# Reviewing a minibinder against a Sphingomonadales PEPxxWA-CTERM protein

The starting design is a helical minibinder of 74 residues that rests its second and fourth helices on the strands and loops of its target, a PEPxxWA-CTERM sorting domain-containing protein from Sphingomonadales. All structures and effects on binding described here come from computation, not experiment.

Target sequence: MRILLMGLVALTTTAASPASAALLMFDFTGRGLGGPVAATFQLDSNPVPDMTNDPGFGIQQIFFNNVPGVFNGNAETATTIAFGKGLAAQFQILGTSAGFAQFGGDEVFSGTLDKPIFRAGTYNFTGLFSSGTLTISEVDVAAAVPEPASWLTMILGFGLVGVAVRRRVAAPAVGFAA

Starting binder sequence: SSVLDEMFDVVKEHPELKPYADVVEERAKKHPEKKKELEEFAKEHLDIIKELVKDEENLSQVANILFVLENILQ

Structure prediction before any mutation:
Amino acid sequence: MRILLMGLVALTTTAASPASAALLMFDFTGRGLGGPVAATFQLDSNPVPDMTNDPGFGIQQIFFNNVPGVFNGNAETATTIAFGKGLAAQFQILGTSAGFAQFGGDEVFSGTLDKPIFRAGTYNFTGLFSSGTLTISEVDVAAAVPEPASWLTMILGFGLVGVAVRRRVAAPAVGFAA
Amino acid sequence: SSVLDEMFDVVKEHPELKPYADVVEERAKKHPEKKKELEEFAKEHLDIIKELVKDEENLSQVANILFVLENILQ
């Protein structure tokens, strides 16, 4: 009896993982030095970054390479999406038709560089040379997956965007693949 | 041709960063009270910045140099 009751215990702490990855939609609208910047793309809530950077000096970053999305109305793949803490720019977009853009403001991720966490919410950026708002929301995959097979296909598609090239992240701090 | 000037020239080897480097450099000229801090930062990091600019993959990391300078100049 007892066990069941509070089996409370072990069961609830091991089986129910609220830290399970969820697919998130990132929706950014703002302005950089080159004009308007609009971006939408998807990442897992508990992703594995393709690379991290912590050289000291208050610079901490996580990087996601080859991120598909819509950038200034163009469906394309960003070379890099980066998020920073401390002295690093909090949000950077590289290699799209929107050009290079970086934004300082709210920190977008929590956790560690190796195990970052994104949460749904609104993040504001107000820098000297650029500004904008990033809205993060959960993607409703349950409504789009009425059957297990469809669900697996969808998760694989979005999941691969979030975790591709995990090997580069495992490289050391000097780990230019080159 | 100070170490700070050299740092801005090196960062501009990434053409996408030139607009940001230019506005940061212009602001630095208008804030001579910050020159010592900017020169100390440049002296400390110029060698690593030169290494970073050799690879387009490092554009984001080089951009953070400009962001640090922006924060010093705010």

Binder helix 2 lays L17, Y20, V23, V24 and R27 across a hydrophobic patch formed by the target's L33, F100, L128 and F129. On helix 4, S60 and N64 hydrogen-bond to target Q61 and Q92, F67 lies against the target loop at L87 to A89, and E70 reaches the backbone of target L128. Helix 3 contributes H45, beside target F57.

Each variant is built on the best design so far, called the template, and compared with it. Substitutions are always in the binder.

## 1. E57→H

E57, on helix 4, has no steady contact with the target. In silico, E57→H should lower affinity sharply. The variant cannot be placed confidently on the target, and the contacts do not explain why.

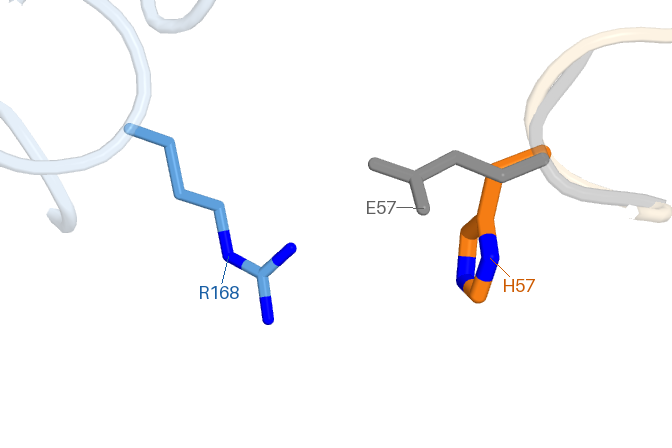
E57→H is laid onto the earlier design's pose with target R168, the old side chain in gray, the new one in orange and the target in blue. Dashes in these pictures mark polar contacts in a single prediction; a bond that most other predictions lack is treated as absent in the text.

## 2. S60→G + E70→L

S60 hydrogen-bonds to target Q61 and Q92 and touches F63 and L94, while E70 bonds to the backbone of target L128 and lies against L128 and F129. Adding S60→G + E70→L should make binding much weaker, and no reliable pose emerges. Both side chains lose their ability to hydrogen-bond, and glycine tends to destabilize helices, so either change could be responsible.

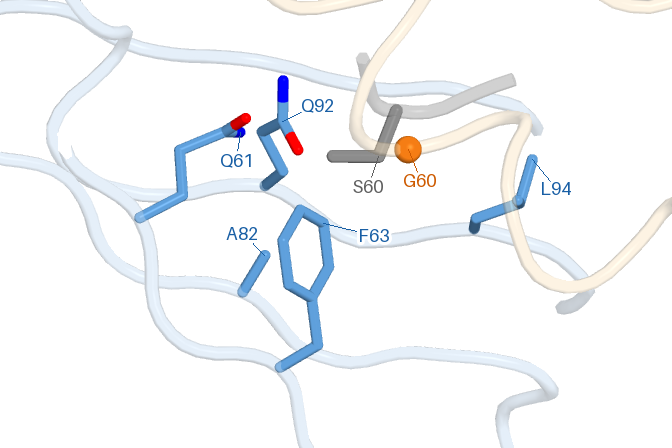
S60→G is shown with target Q61, F63, Q92 and L94.

## 3. L17→V + V68→E

The binder is altered at L17, which rests on target F100, and at V68, which touches target L87. Its predicted grip is loosened, and its placement becomes uncertain. Valine may fall short of the phenyl ring, and glutamate puts a charge where a nonpolar contact was, but the two effects cannot be separated.

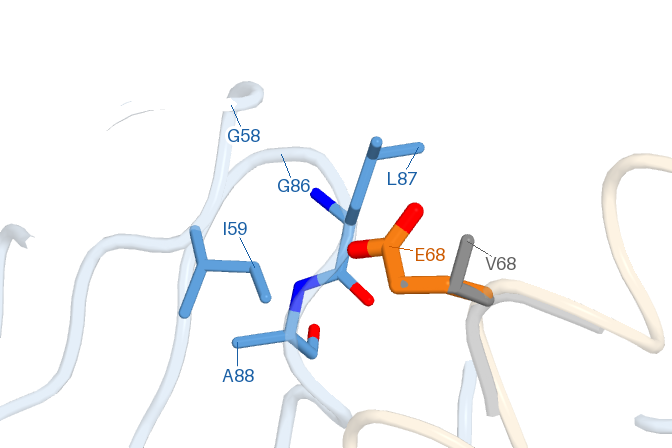
V68→E is laid onto the earlier design's pose near target I59, L87 and A88.

## 4. L17→K + F67→Y

L17 contacts target F100, and F67 sits against target L87, A88, A89 and G104. In silico, the pair should lower affinity greatly. With no dependable pose, the cause is open: lysine brings charge to a hydrophobic contact, and tyrosine adds a hydroxyl that may find neither room nor a partner.

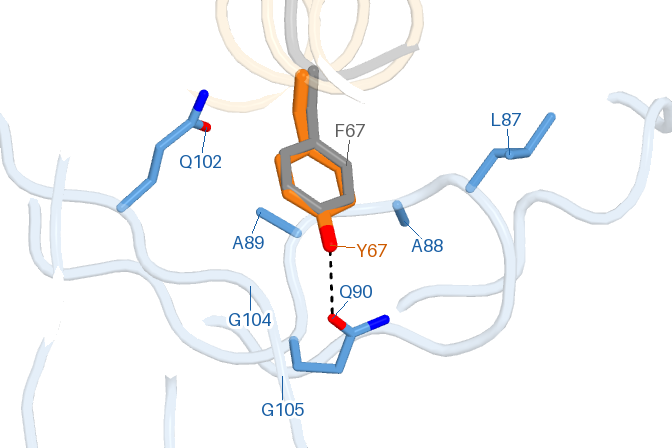
F67→Y is shown with target L87, A88, A89 and G104.

## 5. V23→I + F67→G

V23, on helix 2, meets target L33 and F129, while F67 covers the target's L87 to A89 loop. Adding these substitutions should make binding weaker, and the docking is no longer convincing. Glycine removes a whole aromatic ring from the interface, although crowding by the larger isoleucine could also contribute.

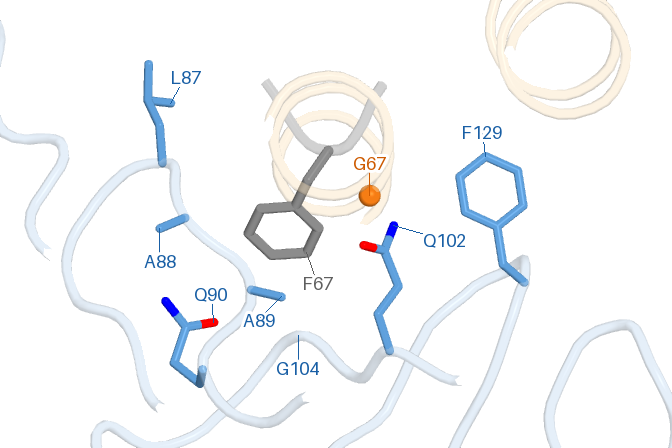
F67→G is shown with target L87, A88, A89 and G104.

## 6. V23→A

Here V23, against target L33 and F129, changes alone. The binder's modelled grip is tightened, and the variant becomes the template. A23 keeps both partners with a smaller side chain. Alanine favors a helix more than β-branched valine does, and it may also let helix 2 settle more easily onto the patch.

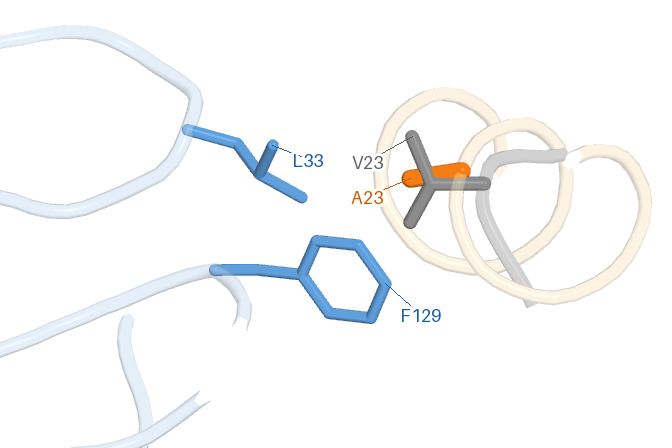
V23→A is shown with target L33 and F129.

## 7. E70→Y

E70 lies along target L128 and F129 and hydrogen-bonds to the L128 backbone. In silico, E70→Y should cut affinity substantially, and it leaves no trustworthy pose. An aromatic ring might seem suited to these hydrophobic neighbors, but the loop probably needs the carboxylate as an acceptor for its exposed backbone.

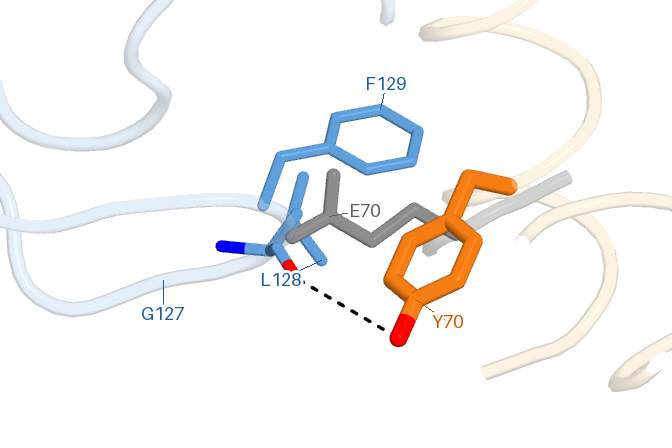
E70→Y is shown with target G127, L128 and F129.

## 8. Y20→I + A23→K

Y20 contacts target L33, Q102 and F129 and hydrogen-bonds to Q102, with A23 alongside on L33 and F129. Adding Y20→I + A23→K should make binding far weaker. The variant finds no assured position. Isoleucine gives up both ring and hydroxyl, and lysine puts a long, charged chain where a methyl group suffices; either could disrupt the patch.

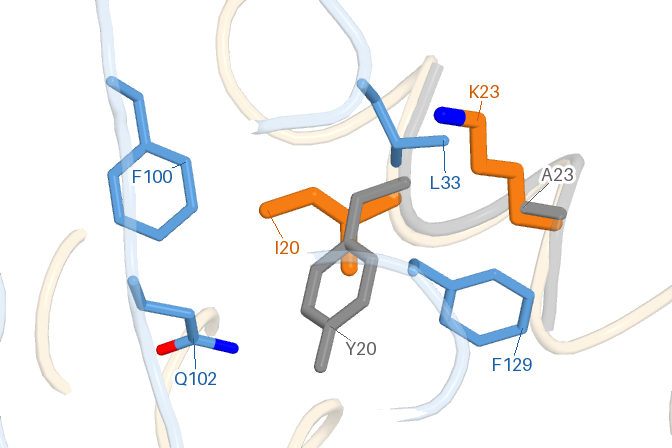
Y20→I + A23→K is laid onto the earlier design's pose with target L33, F100, Q102 and F129.

## 9. L17→R

Arginine replaces the leucine that rests on target F100. The binder's predicted grip is loosened considerably. R17 makes no lasting contact, and binder L59 loses target L94, though E70 gains a hydrogen bond to the backbone of target F129. Because this substitution stands alone, it suggests that leucine's nonpolar contact with F100 matters.

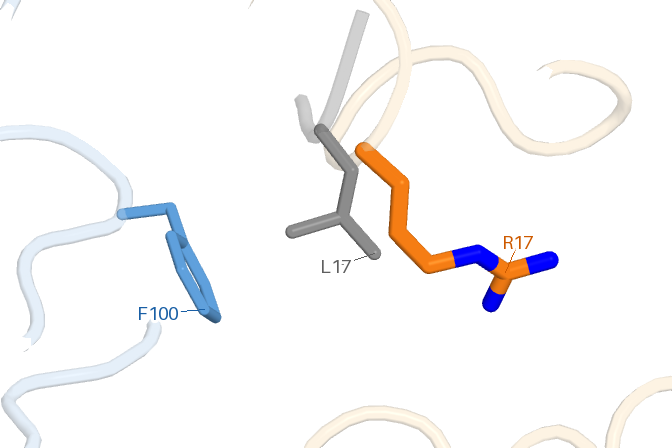
L17→R is shown with target F100.

## 10. S60→L + Q61→K

In the template, S60 hydrogen-bonds to target Q61 and Q92 and touches L94. The binder's own Q61 only grazes target M51, N53, Q61 and F63. In silico, the pair should raise affinity, and both substitutions enter the template.

L60 gives up serine's side-chain hydrogen bonds but keeps the backbone bond to target Q92, and it nestles among F63, T80, Q92, L94 and F100. K61 settles against target M51, N53 and F63. Leucine seems to fill a largely nonpolar hollow while lysine's long chain covers the adjoining surface, although this variant cannot divide the credit.

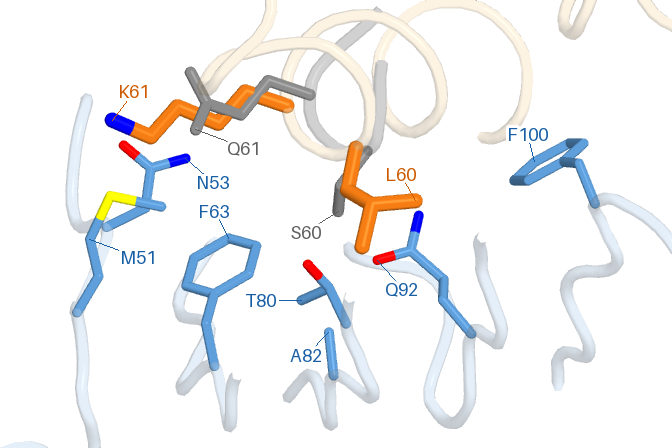
S60→L + Q61→K is shown with target M51, N53, F63, T80, Q92 and F100.

## 11. A23→V + L60→S

Two starting residues return, replacing A23 on target L33 and F129 and L60 in the hollow around target F63 and L94. Adding them should make binding much weaker. V23 keeps the same partners, and S60 recovers its hydrogen bonds but lacks target T80 and F100. Binder K61 also loses target M51 and F63, while R27 gains target F129. The lysine's packing may therefore depend on its leucine neighbor, though the valine probably shares in the loss.

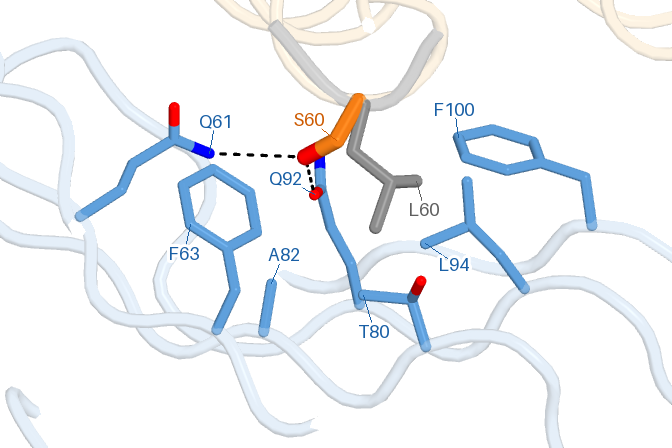
L60→S is shown with target Q61, F63, T80, Q92, L94 and F100.

## 12. R27→K + K61→Q

The binder is altered at R27, which leans on target L128, and at K61, which spans target M51, N53 and F63. Its computed grip is loosened markedly. K27 still touches target L128, as binder Q74 now does too, but the glutamine at 61 retains only target N53. The lost contacts point toward position 61, without ruling out a cost at 27.

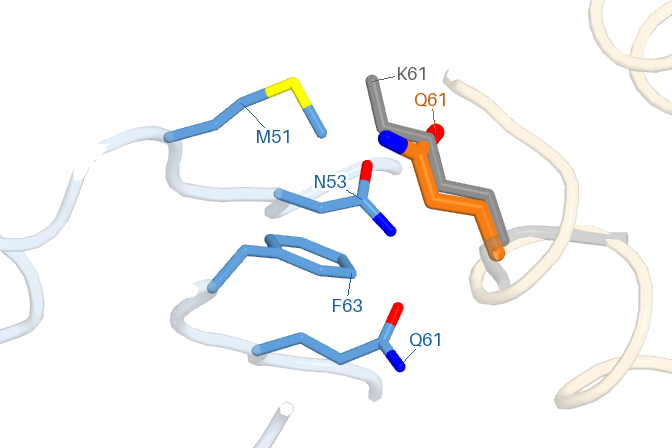
K61→Q is shown with target M51, N53, Q61 and F63.

## 13. E16→K + E70→M

E16 brushes target L94 and F100, while E70 lies against target L128 and F129 and bonds to the backbone of both. In silico, the pair should lower affinity steeply, with no credible pose remaining. The charge reversal at 16 may matter, but methionine, like leucine and tyrosine before it, cannot reproduce the carboxylate's hydrogen bonds at 70.

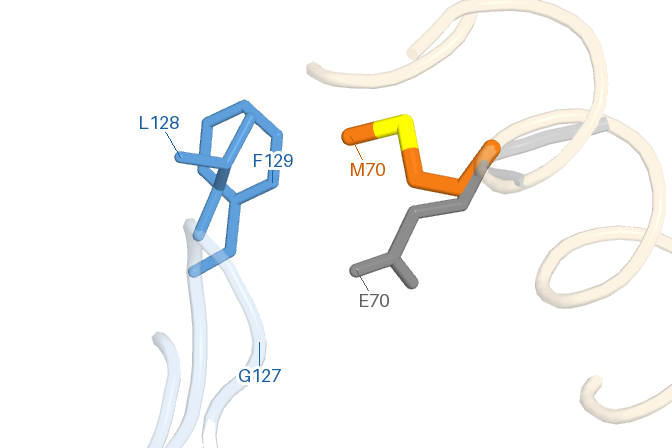
E70→M is shown with target G127, L128 and F129.

## 14. L60→V

L60 touches target F63, T80, Q92, L94 and F100. Putting valine here should make binding far weaker. V60 keeps F63, L94 and the backbone bond to Q92, but no longer packs against T80, Q92 or F100. This single change supports leucine's importance: being hydrophobic is apparently not enough without the reach to fill the hollow.

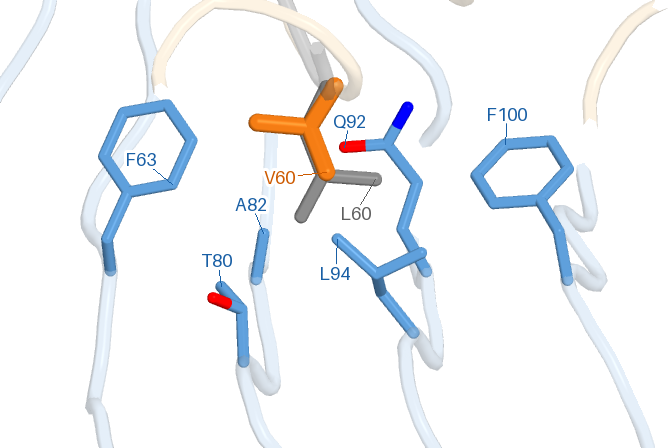
L60→V is shown with target F63, T80, Q92, L94 and F100.

## 15. H45→R

Arginine replaces H45 on helix 3, which only skims target F57 in the template. The binder's predicted grip stays about as it was, and the template is kept. R45 has no persistent partner, which suggests that this peripheral contact contributes little.

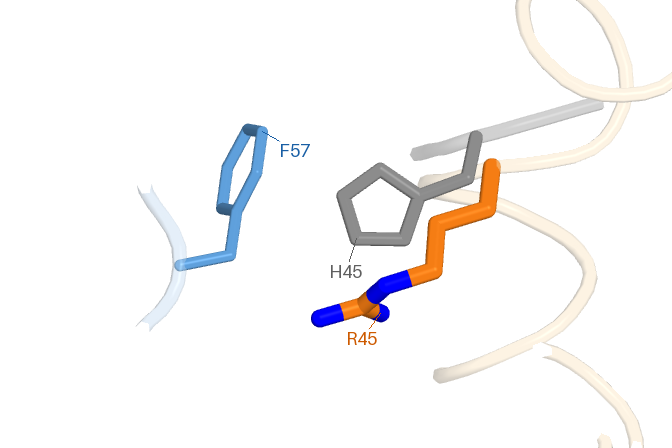
H45→R is shown with target F57.

## 16. E16→P + N64→S

E16 is in glancing contact with target L94 and F100. N64 touches target A88 and bonds to the A89 backbone, but no longer has its starting bonds to target Q61 and Q92. In silico, the pair should raise affinity greatly, and both substitutions are carried forward.

P16 rests on target L94, which binder L59 releases. S64 keeps asparagine's contacts and restores hydrogen bonds to both target glutamines, while binder F67 gains target Q102 and F103. The shorter serine may let helix 4 sit closer, and proline offers a nonpolar ring near the start of helix 2, where its rigidity is more easily tolerated. Neither substitution is tested alone.

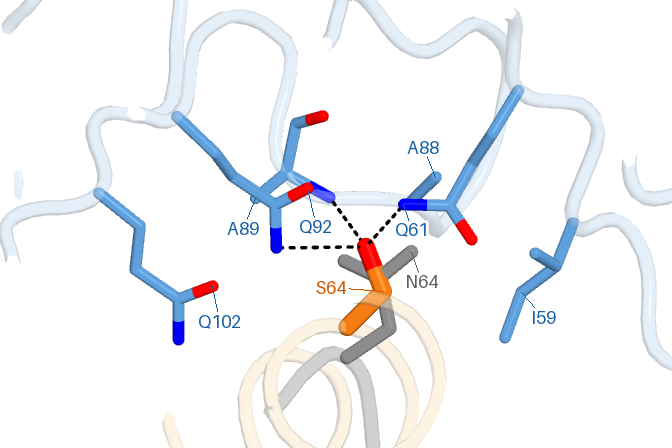
N64→S is shown with target Q61, A88, A89 and Q92.

## 17. L17→W + E57→Q

L17 lies on target F100, and E57 just reaches target M51. Adding L17→W + E57→Q should make binding much weaker. Both new residues keep those partners, but target L94 passes from binder P16 back to L59. The bulky indole may displace the start of helix 2. Alternatively, the charge at 57 may matter, since removing it with histidine also fares poorly.

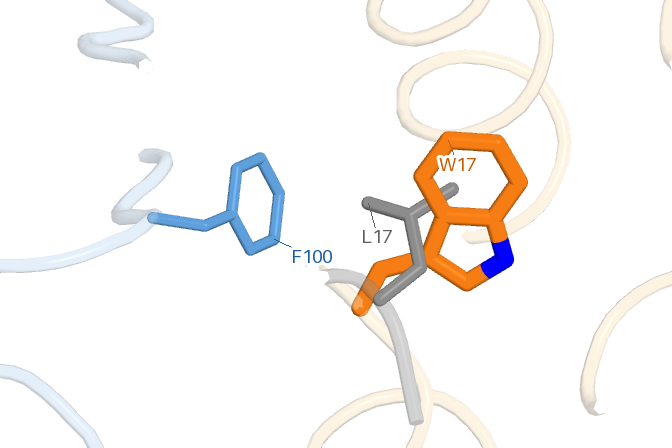
L17→W is shown with target F100.

## What this target wants

The best design is variant 16, carrying E16→P + V23→A + S60→L + Q61→K + N64→S. Its interface is modelled with confidence, and it is predicted to bind far better than the starting design.

Final binder sequence: SSVLDEMFDVVKEHPPLKPYADAVEERAKKHPEKKKELEEFAKEHLDIIKELVKDEENLLKVASILFVLENILQ

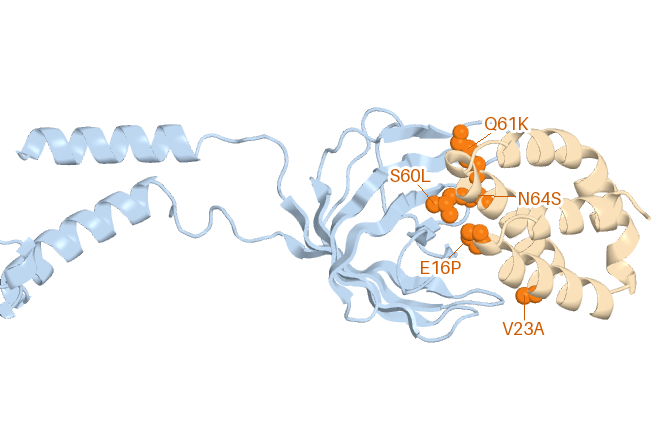
The whole final complex shows the target in pale blue, the binder in pale orange and the side chains that differ from the start as orange spheres.

On binder helix 4, the predictions favor leucine at 60, long enough to fill the hollow lined by target F63, T80, L94 and F100. They favor lysine at 61 across target M51, N53 and F63, and a small hydrogen-bonding serine at 64 by target Q61 and Q92, though both are supported only by paired changes. Binder E70 appears to need its carboxylate for the backbone of target L128.

On helix 2, they favor closely fitted nonpolar side chains: leucine at 17 on target F100, alanine at 23 against target L33 and F129, and, alongside S64, proline at 16 on target L94. The binder's aromatic Y20 and F67 make broad contacts and look worth keeping, although neither is changed alone. Position 45 seems tolerant, whereas E57 appears sensitive despite its scant contact.

The predictions argue against positive charge on the hydrophobic patch, a shorter side chain at 60 and hydrophobic replacements at 70. Glycine in helix 4 and extra bulk at 17 or 23 also warrant caution, on evidence from paired substitutions.